Interviewer: The binder covers a largely helical, highly charged surface of a bacterial HTH lysR-type domain-containing protein, along with the loop at its N-terminus.

The target sequence is: MKPKIHVMLCDDIGERFFGEGPCRLLHRIEETGSLRAAAQAMGLSYSKALRMVKRAEKELGFALTRKTIGGRGGGGSTLTDEARNFMERYEAYRDACVQTDRELYYKFFPGER

The starting antibody Fv, numbered sequentially along each chain, is: VH: QVQLVQSGAEVKKPGSSVKVSCKASGGIRRVRQLSWVRQAPGQGLEWMGWIYPVVGYTNYAQKFQGRVIITADESSNTAYMELNSLKSEDTAVYYCAKSLPYYSDSRYYSSLGALDIWGQGTMVTVSS VL: DIVLTQTPLSLPVSLGDQASISCRSSQSLVDSYDNTILHWYLQKPGQSPKLLIYKVSNRYSGVPDRFSGSGSGTDFTLKISRVEAEDLGVYFCSQAVQPPPQTFGAGTKLELK

Predicted starting complex, target first:
């Protein structure tokens, strides 16, 4: 028996706007230089991937992506500095939550059974 | 890539305290999790605790709980490890080391406790 | 705490030999996310430890392909296909699957006959 948690961020009315999915999409954008290629790598349509990014941008109040000059196909995308900073904080927070969950689990369910 | 540079060797008396610094030349905000690990002369490695420098969240090995304080100062890009109530068995080289952020077939980057960048070590000698 | 037992504690070799180092864990090193959290380090005399292999078999950047890691569950092996002079030193395995503390094996000294 092992604990597992998922960490997501919600707006003031409890609707999700960020989490593992959007964070992974942003990593794929940085790796590929393209929202379209990143979406394809995750099995998402371009329009769905764009909505994920725009939803997160609306709640965060800053842009997550910016256009790059001369990318493949005549245009591309990369992450903003704000996006990189936010992703670092989210991943550190999520990592700390996972570590704390393991510690608490061990206290409430000591040892193997 | 981040480099970790530690403070110099120290000689301390039993019952005193030591505070070792670890400066992150690429910026401490880039260090997701920083660990402190010590090595007594001729011995193996002993993990002491970690910090998430962005927020100062720490966790310590039970052996050191109550004696160790790990902190980070973003303005100076420096982490610190303070060990109190020193005993002769605390004579060791003290290392800071950063965690490797890792991406696998998991859905996100996470720290998996692999320590990819180490400071040069700080010898602390506790003698009467 | 999870105990890691390394064998042998001392491994005399000639340059060009194959070398094999064992690390056995008191508990499974598989976490809730299906990662096996077993790492290998080399500490040369007078130096800090250096990461060689993370998650059983992944070579860290700049590590030669003569180093390989294998194993599962509780039994792990580091192999060096052809020992070179720069490979001499003390090898440690480590685990980080449990909440603090992370633990290390006692080390295996790879040394010339």
């Amino acid at each position: 028996m092992k604990p597992k948690i998922h960490v997501m961020l919600c707006d003031d009315i409890g609707e999700r706007f960020f989490g593992e999915g959007p964070c992974r999409l942003l990593h794929r954008i940085e790796e590929t230089g393209s929202l379209r290629a990143a979406a394809q790598a995750m099995g998402l349509s371009y329009s769905k991937a764009l909505r994920m990014v725009k939803r997160a941008e609306k709640e965060l109040g800053f842009a997550l992506t910016r256009k790059t000059i001369g990318g493949r196909g005549g245009g591309g995308s990369t992450l903003t500095d704000e996006a990189r900073n936010f992703m670092e904080r989210y991943e550190a927070y999520r990592d700390a939550c996972v570590q704390t969950d393991r510690e608490l689990y061990y206290k409430f369910f000591p040892g193997e059974r | 890539q981040v480099q970790l540079v530690q403070s110099g060797a120290e000689v301390k008396k039993p019952g005193s305290s030591v505070k070792v610094s670890c400066k992150a030349s690429g910026g401490i905000r880039r260090v997701r999790q920083l660990s402190w690990v010590r090595q007594a002369p001729g011995q193996g490695l002993e993990w002491m605790g970690w910090i998430y420098p962005v927020v100062g969240y720490t966790n310590y090995a039970q052996k050191f709980q109550g004696r160790v304080i790990i902190t980070a100062d973003e303005s100076s890009n420096t982490a610190y490890m303070e060990l109190n109530s020193l005993k002769s068995e605390d004579t060791a080289v003290y290392y800071c080391a950063k965690s490797l952020p890792y991406y696998s077939d998991s859905r996100y980057y996470s720290s998996l406790g692999a320590l990819d960048i180490w400071g040069q070590g700080t010898m602390v000698t506790v003698s009467s | 705490d999870i105990v890691l037992t390394q064998t042998p504690l001392s491994l005399p070799v000639s340059l060009g030999d194959q070398a094999s180092i064992s690390c056995r864990s008191s508990q499974s090193l598989v976490d809730s996310y299906d990662n096996t959290i077993l790492h290998w380090y080399l500490q040369k005399p007078g130096q800090s430890p250096k990461l060689l292999i993370y998650k059983v078999s992944n070579r860290y950047s700049g590590v030669p392909d003569r180093f390989s890691g294998s194993g599962s569950g509780t039994d792990f092996t580091l192999k060096i296909s052809r020992v070179e002079a720069e490979d001499l030193g003390v090898y440690f395995c480590s685990q980080a699957v449990q909440p603090p503390p992370q633990t290390f094996g006692a080390g295996t000294k790879l040394e010339l006959k």

How does it sit there?

Designer: The heavy-chain loops lie against the target's helices, near H27 and from N85 to E103. The first light-chain loop meets target K2 through I5, plus V98 and R102. All structures and binding effects here are computed rather than measured, and may be mistaken.

Interviewer: What happens with light-chain V30D+D31S+S32E?

Designer: The V30 backbone hydrogen-bonds to target K2, D31 pairs with target R102, and S32 bonds to the backbone of target P3 while resting against K4. The variant is predicted to weaken binding greatly and has no reliable pose. Losing the salt bridge or the serine could be responsible.

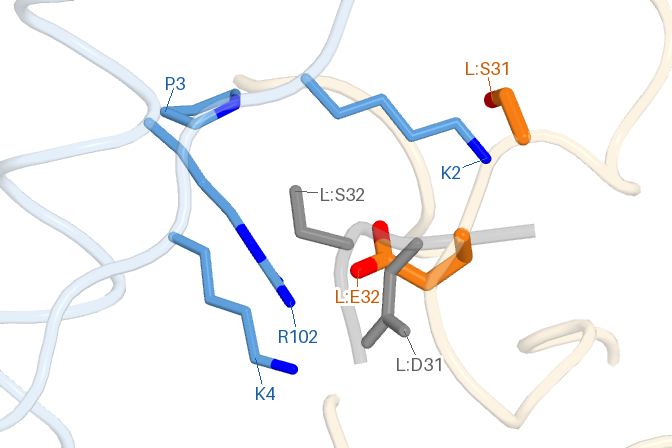
Light-chain S32E and D31S are laid onto the earlier pose, with old side chains gray, new ones orange, and target K2, P3, K4 and R102 blue. Throughout, dashed lines are the polar contacts of just the one model drawn; a bond that most other predictions lack is treated as absent in the text.

Interviewer: And heavy-chain V54I+R107S with light-chain V30E?

Designer: V54 lies against target R89, R107 grazes target H6, E20 and R24, and V30 has its backbone bond. This is predicted to strengthen binding and becomes the parent sequence. I54 and E30 keep the old contacts, and S107 only brushes R24. Heavy-chain Y103 now meets target H27, and light-chain Q98 meets target Y106. Removing a positive charge near R24 may help, though no replacement is isolated.

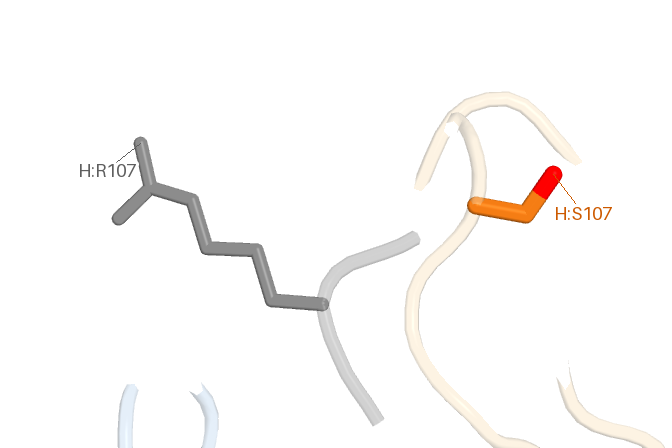
Heavy-chain R107S is shown with the old binder laid onto the new pose.

Interviewer: What about heavy-chain S111V?

Designer: S111 only skims target D95. The replacement is predicted to be neutral, so the parent sequence stays. Valine finds no lasting contact, although heavy-chain Y109 gains one with target R94.

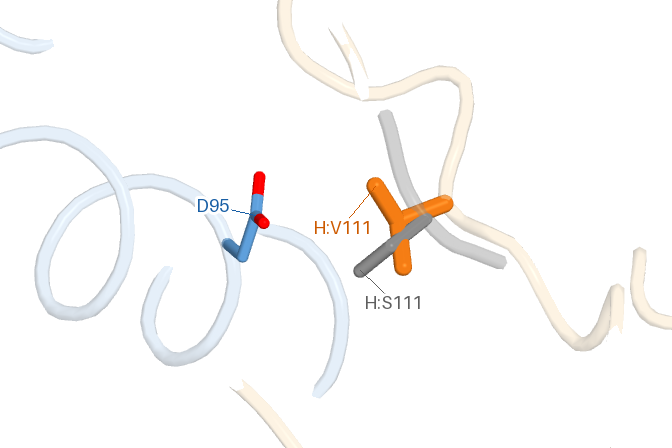
Heavy-chain S111V appears beside target D95.

Interviewer: How does heavy-chain Y108N+L112D with light-chain S32Y fare?

Designer: Y108 lies against target E20 and R94 and hydrogen-bonds to both, L112 has no stable partner, and S32 holds target P3 and K4. The variant scores far below the parent sequence. Without a trustworthy pose, the cause remains unclear.

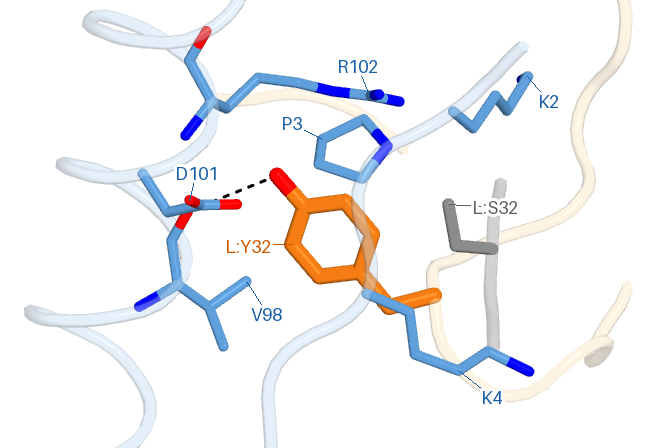
Light-chain S32Y is shown with target K2, P3, K4, V98, D101 and R102.

Interviewer: And heavy-chain D105L+Y108H?

Designer: D105 forms a salt bridge with target R28, and Y108 has the same bonds to E20 and R94. The pair is predicted to be neutral and is not kept. Neither new residue holds the target steadily, while heavy-chain R30 gains a salt bridge to target E88. That may compensate, or the lost contacts may be worth little.

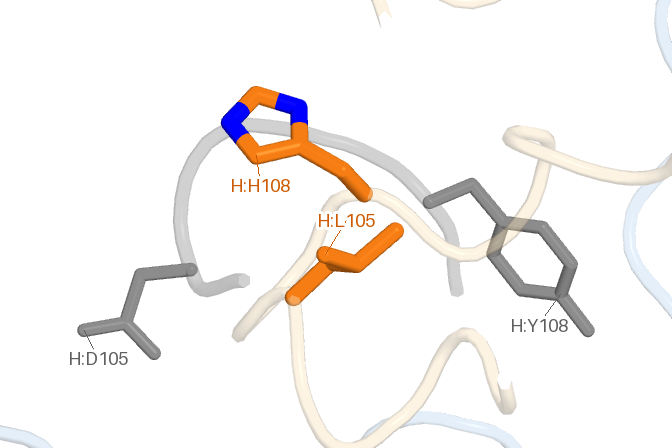
Heavy-chain Y108H and D105L are shown with the old binder laid onto the new pose.

Interviewer: What comes of heavy-chain I54V with light-chain D31A+S32T?

Designer: I54 touches target R89, D31 pairs with target R102, and S32 bonds to target P3. This is predicted to diminish binding sharply, with no dependable pose. Valine at 54 is compatible with the starting complex, so suspicion falls on the light-chain pair, which removes a charge and adds a branch.

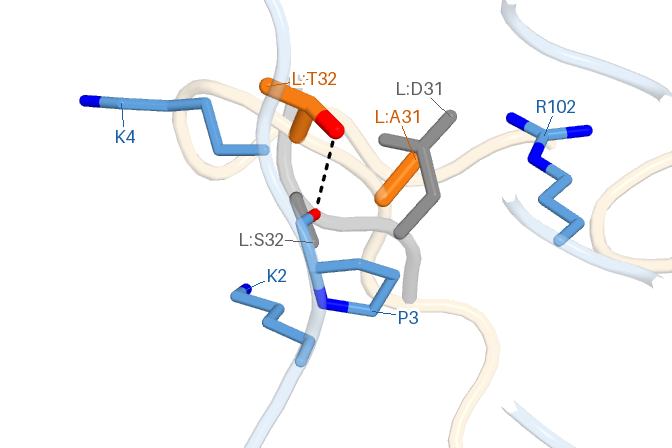
Light-chain S32T and D31A appear with target K2, P3, K4 and R102.

Interviewer: Take heavy-chain Y52M+N59A with light-chain V97A.

Designer: Y52 covers target A92, D95 and A96 and hydrogen-bonds to D95. N59 bonds to target E103, and V97 grazes target R102. The variant is predicted to be strongly deleterious and cannot be placed with confidence. Alanines leave a helix face open to a flat ring, so losing the tyrosine is one plausible cause.

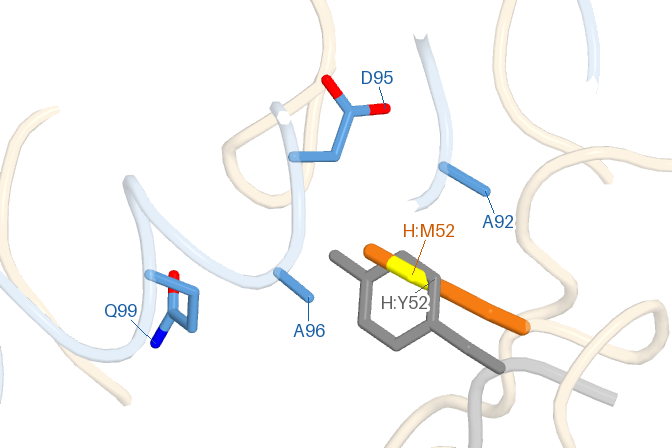
Heavy-chain Y52M is shown against target A92, D95, A96 and Q99.

Interviewer: What does light-chain S32Y do alone?

Designer: It replaces the serine that bonds to the target's P3 backbone and touches K4, and it scores far below the parent sequence. Yet tyrosine touches target P3, K4, V98, D101 and R102, bonding to D101 and the V98 backbone. The P3 bond disappears, as do the contacts of heavy-chain R32, Y52 and N59 with target A92, A96 and E103, respectively. The ring probably makes room for itself by shifting the binder, so local gains come at a cost elsewhere.

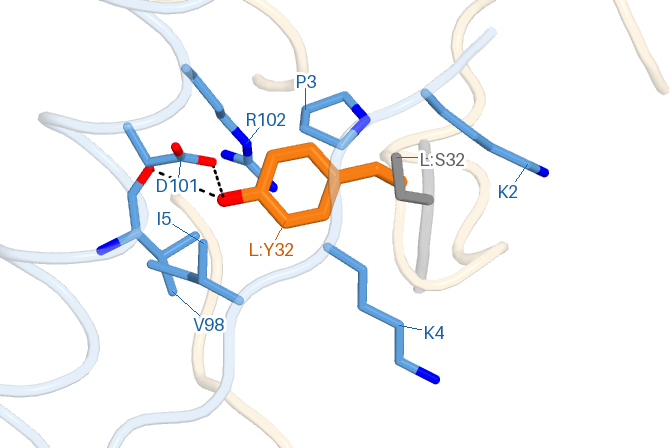
Light-chain S32Y appears among target K2 through I5, V98, D101 and R102.

Interviewer: And heavy-chain V55A?

Designer: V55 makes only glancing contact with target R89. The replacement is predicted to boost binding and joins the parent sequence. Alanine has no persistent contact, so the contacts do not explain the gain. A smaller side chain may let the loop settle more easily.

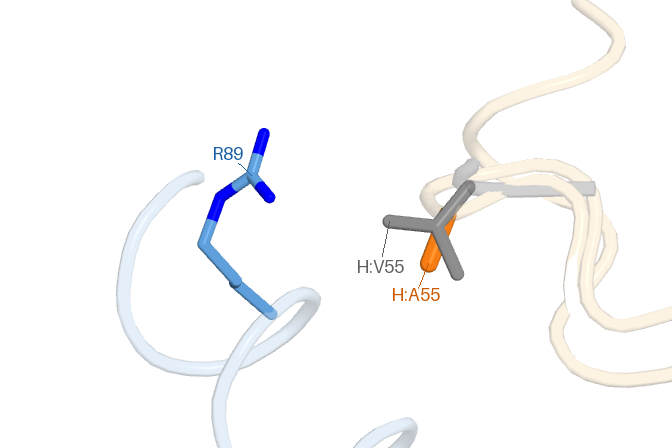
Heavy-chain V55A is shown near target R89.

Interviewer: What about heavy-chain Y52F+I54T with light-chain S32R?

Designer: Y52 hydrogen-bonds to target D95, I54 rests on target R89, and S32 bonds to target P3. The variant is predicted to weaken binding markedly. F52 still covers the helix and light-chain R32 still touches P3, but both hydrogen bonds vanish, and T54 hardly reaches R89. Bulk at light-chain 32 could again be the trouble, though all three may contribute.

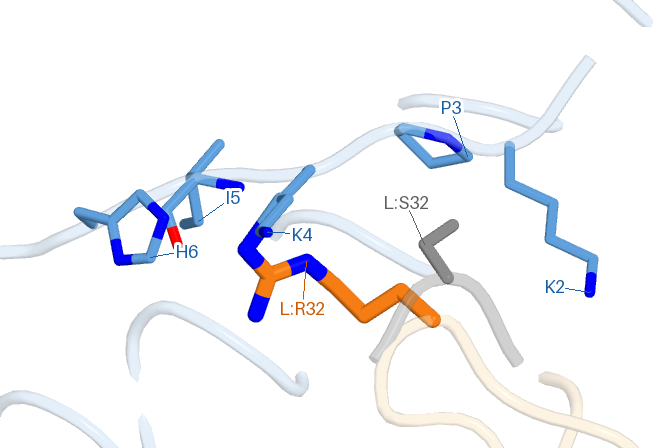
Light-chain S32R appears beside target K2 through H6.

Interviewer: How about heavy-chain R32Y+Y57V+Y108F?

Designer: R32 forms a salt bridge with target E91. Y57 lies on target A96 and bonds to T100, while Y108 bonds to target H6 and touches E20 and R94. This scores far below the parent sequence. Y32 trades the salt bridge for a bond to the E91 backbone, V57 loses hold of the target, and F108 sits against E20, C23, E91 and R94 without a hydrogen bond. The lost polar interactions probably matter, but their shares are unknown.

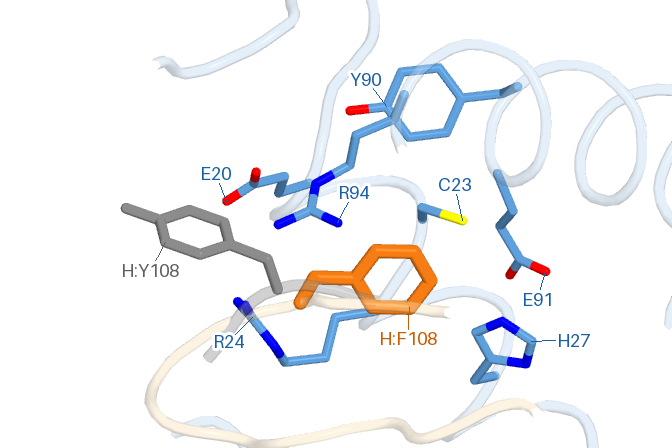
Heavy-chain Y108F is shown with target E20, C23, R24, H27, Y90, E91 and R94.

Interviewer: And heavy-chain S107G+S110P with light-chain Q98F?

Designer: S107 brushes target R24, S110 hydrogen-bonds to target D95, and Q98 leans on target Y106. The combination is predicted to be deleterious. G107 still brushes R24, P110 touches target D95 and V98 without the bond, and F98 moves to target R102 and E103. Proline and glycine may reshape the heavy-chain loop, since its Y103 and Y109 lose contact with target R28 and H27.

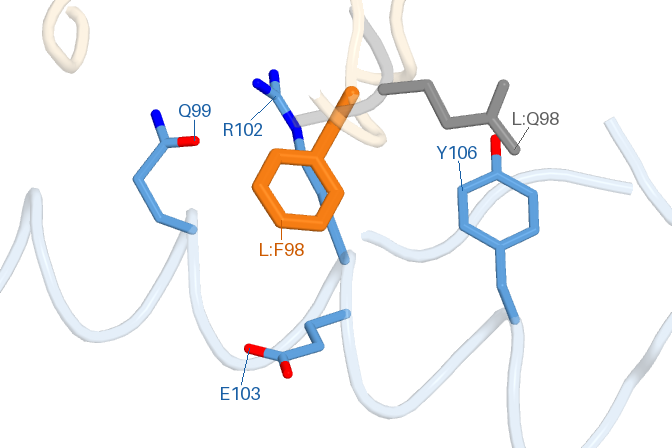
Light-chain Q98F appears with target Q99, R102, E103 and Y106.

Interviewer: What does light-chain Q102L change?

Designer: Q102 has no regular contact with the target, and the variant scores level with the parent sequence, which stays. Leucine makes no steady contact either. Heavy-chain Y103 and Y109 lose contacts around target R24, H27 and R28, apparently at little cost.

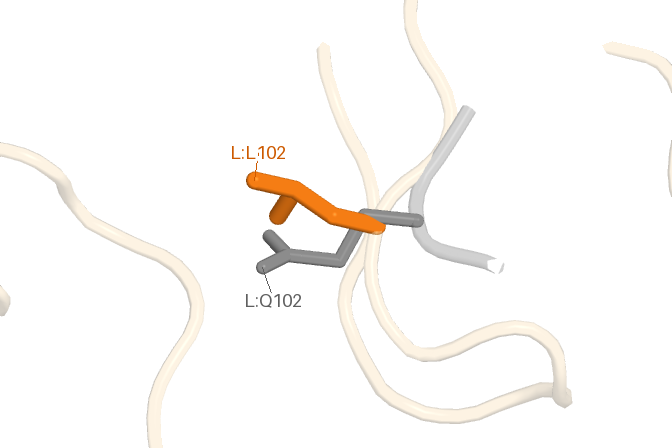
Light-chain Q102L is shown in close-up.

Interviewer: And heavy-chain D105E+S106L+Y109E?

Designer: Here D105 has a backbone hydrogen bond to target R24, S106 has no fixed partner, and Y109 touches target H27 and E91. The variant is predicted to be neutral and is set aside. E105 skims target R24 and R28, and L106 stays free. E109 sits near the like charge of E91 but makes a backbone bond to target R94, and these effects may cancel.

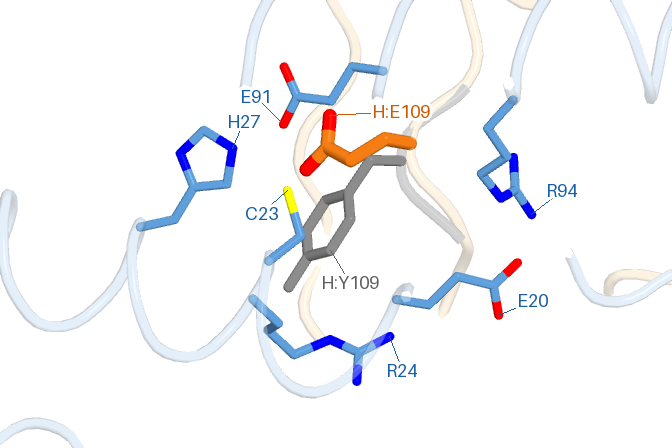
Heavy-chain Y109E appears among target E20, C23, R24, H27, E91 and R94.

Interviewer: What about heavy-chain P101K with light-chain Q102L?

Designer: Neither original residue engages the target steadily. The pair is predicted to be beneficial and becomes the parent sequence. K101 forms a salt bridge with target E88, heavy-chain R32 also pairs with E88, and heavy-chain W50 meets target Q99, although a few other contacts lapse. L102 remains free and is neutral alone, so the lysine likely deserves the credit, by supplying a positive charge to an acidic patch.

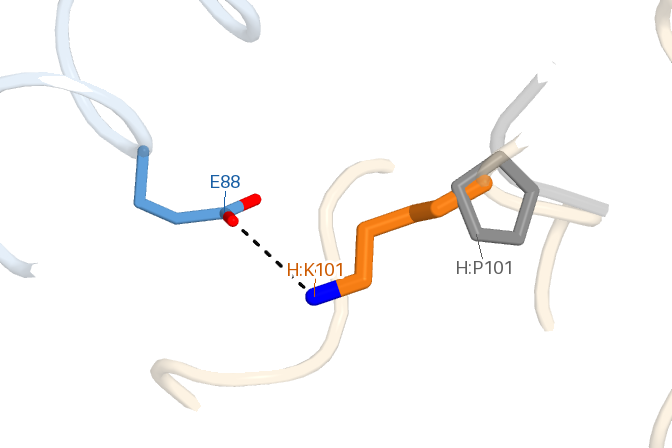
Heavy-chain P101K is shown with target E88.

Interviewer: How does heavy-chain D105Y compare?

Designer: D105 now forms salt bridges with target R24 and R28. The replacement is predicted to leave binding about unchanged and is not kept. Tyrosine lies against R28 instead. Together with the leucine and glutamate variants, this suggests that the salt bridges are dispensable, perhaps because water competes for those charges.

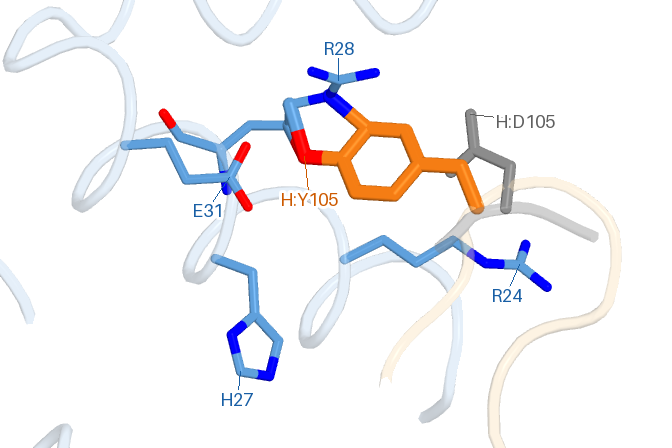
Heavy-chain D105Y appears near target R24, H27, R28 and E31.

Interviewer: And light-chain S32V?

Designer: S32 still bonds to the target's P3 backbone and touches K4. Valine is predicted to diminish binding. It contacts target K2, P3 and K4 but has no hydroxyl for the bond, and heavy-chain Y108 and Y109 lose hydrogen bonds to target E91 and R24. The site seems to need both small size and a hydrogen-bond donor.

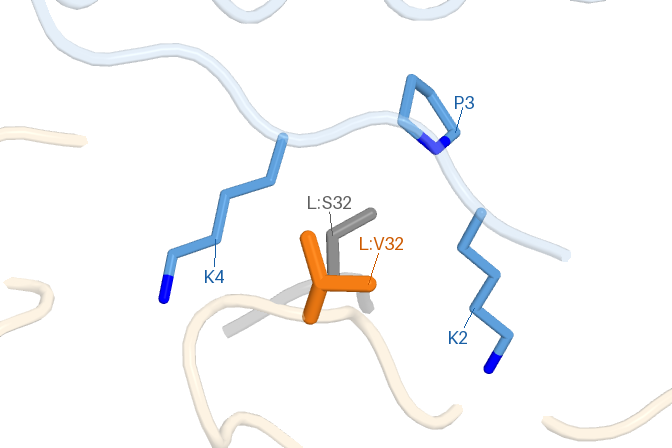
Light-chain S32V is shown beside target K2, P3 and K4.

Interviewer: Where does that leave the design?

Designer: The best overall carries heavy-chain V54I+V55A+P101K+R107S and light-chain V30E+Q102L, and is predicted to bind far more strongly than the start, with a confidently modelled interface.

Its sequence is: VH: QVQLVQSGAEVKKPGSSVKVSCKASGGIRRVRQLSWVRQAPGQGLEWMGWIYPIAGYTNYAQKFQGRVIITADESSNTAYMELNSLKSEDTAVYYCAKSLKYYSDSSYYSSLGALDIWGQGTMVTVSS VL: DIVLTQTPLSLPVSLGDQASISCRSSQSLEDSYDNTILHWYLQKPGQSPKLLIYKVSNRYSGVPDRFSGSGSGTDFTLKISRVEAEDLGVYFCSQAVQPPPLTFGAGTKLELK

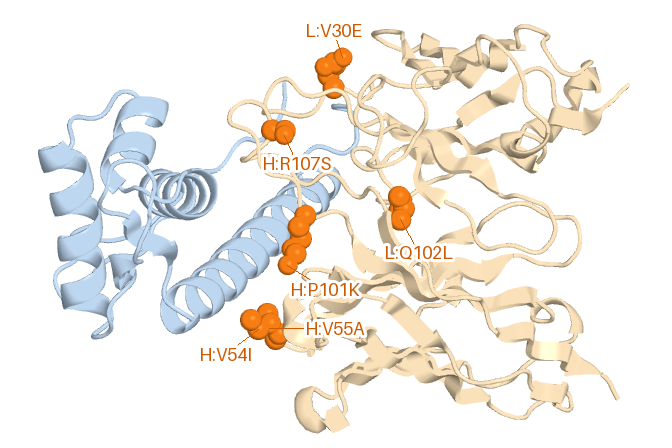
The whole final complex is shown with the target pale blue, the binder pale orange, and side chains that differ from the start as orange spheres.

Interviewer: What does this target want from a binder?

Designer: At the target's N-terminal loop, the predictions favor serine at light-chain 32, small and able to bond to the P3 backbone. Beside it, light-chain Y33 bonds to the target's I5 backbone and an acidic light-chain 31 faces target R102. Opposite target E88 and E91, they favor positive side chains at heavy-chain 32 and 101. Along target D95, A96 and T100, they favor tyrosines at heavy-chain 52 and 57, which supply both a ring and a hydroxyl. The evidence for those tyrosines, heavy-chain R32 and light-chain D31 comes only from combined replacements.

Alanine is favored over valine at heavy-chain 55, while heavy-chain 105 tolerates varied chemistry. The predictions argue against bulk or branching at light-chain 32 and, less directly, against stripping polar groups from the residues along the long helix. Extra contacts at one position are a poor guide when the rest of the interface loosens to accommodate them.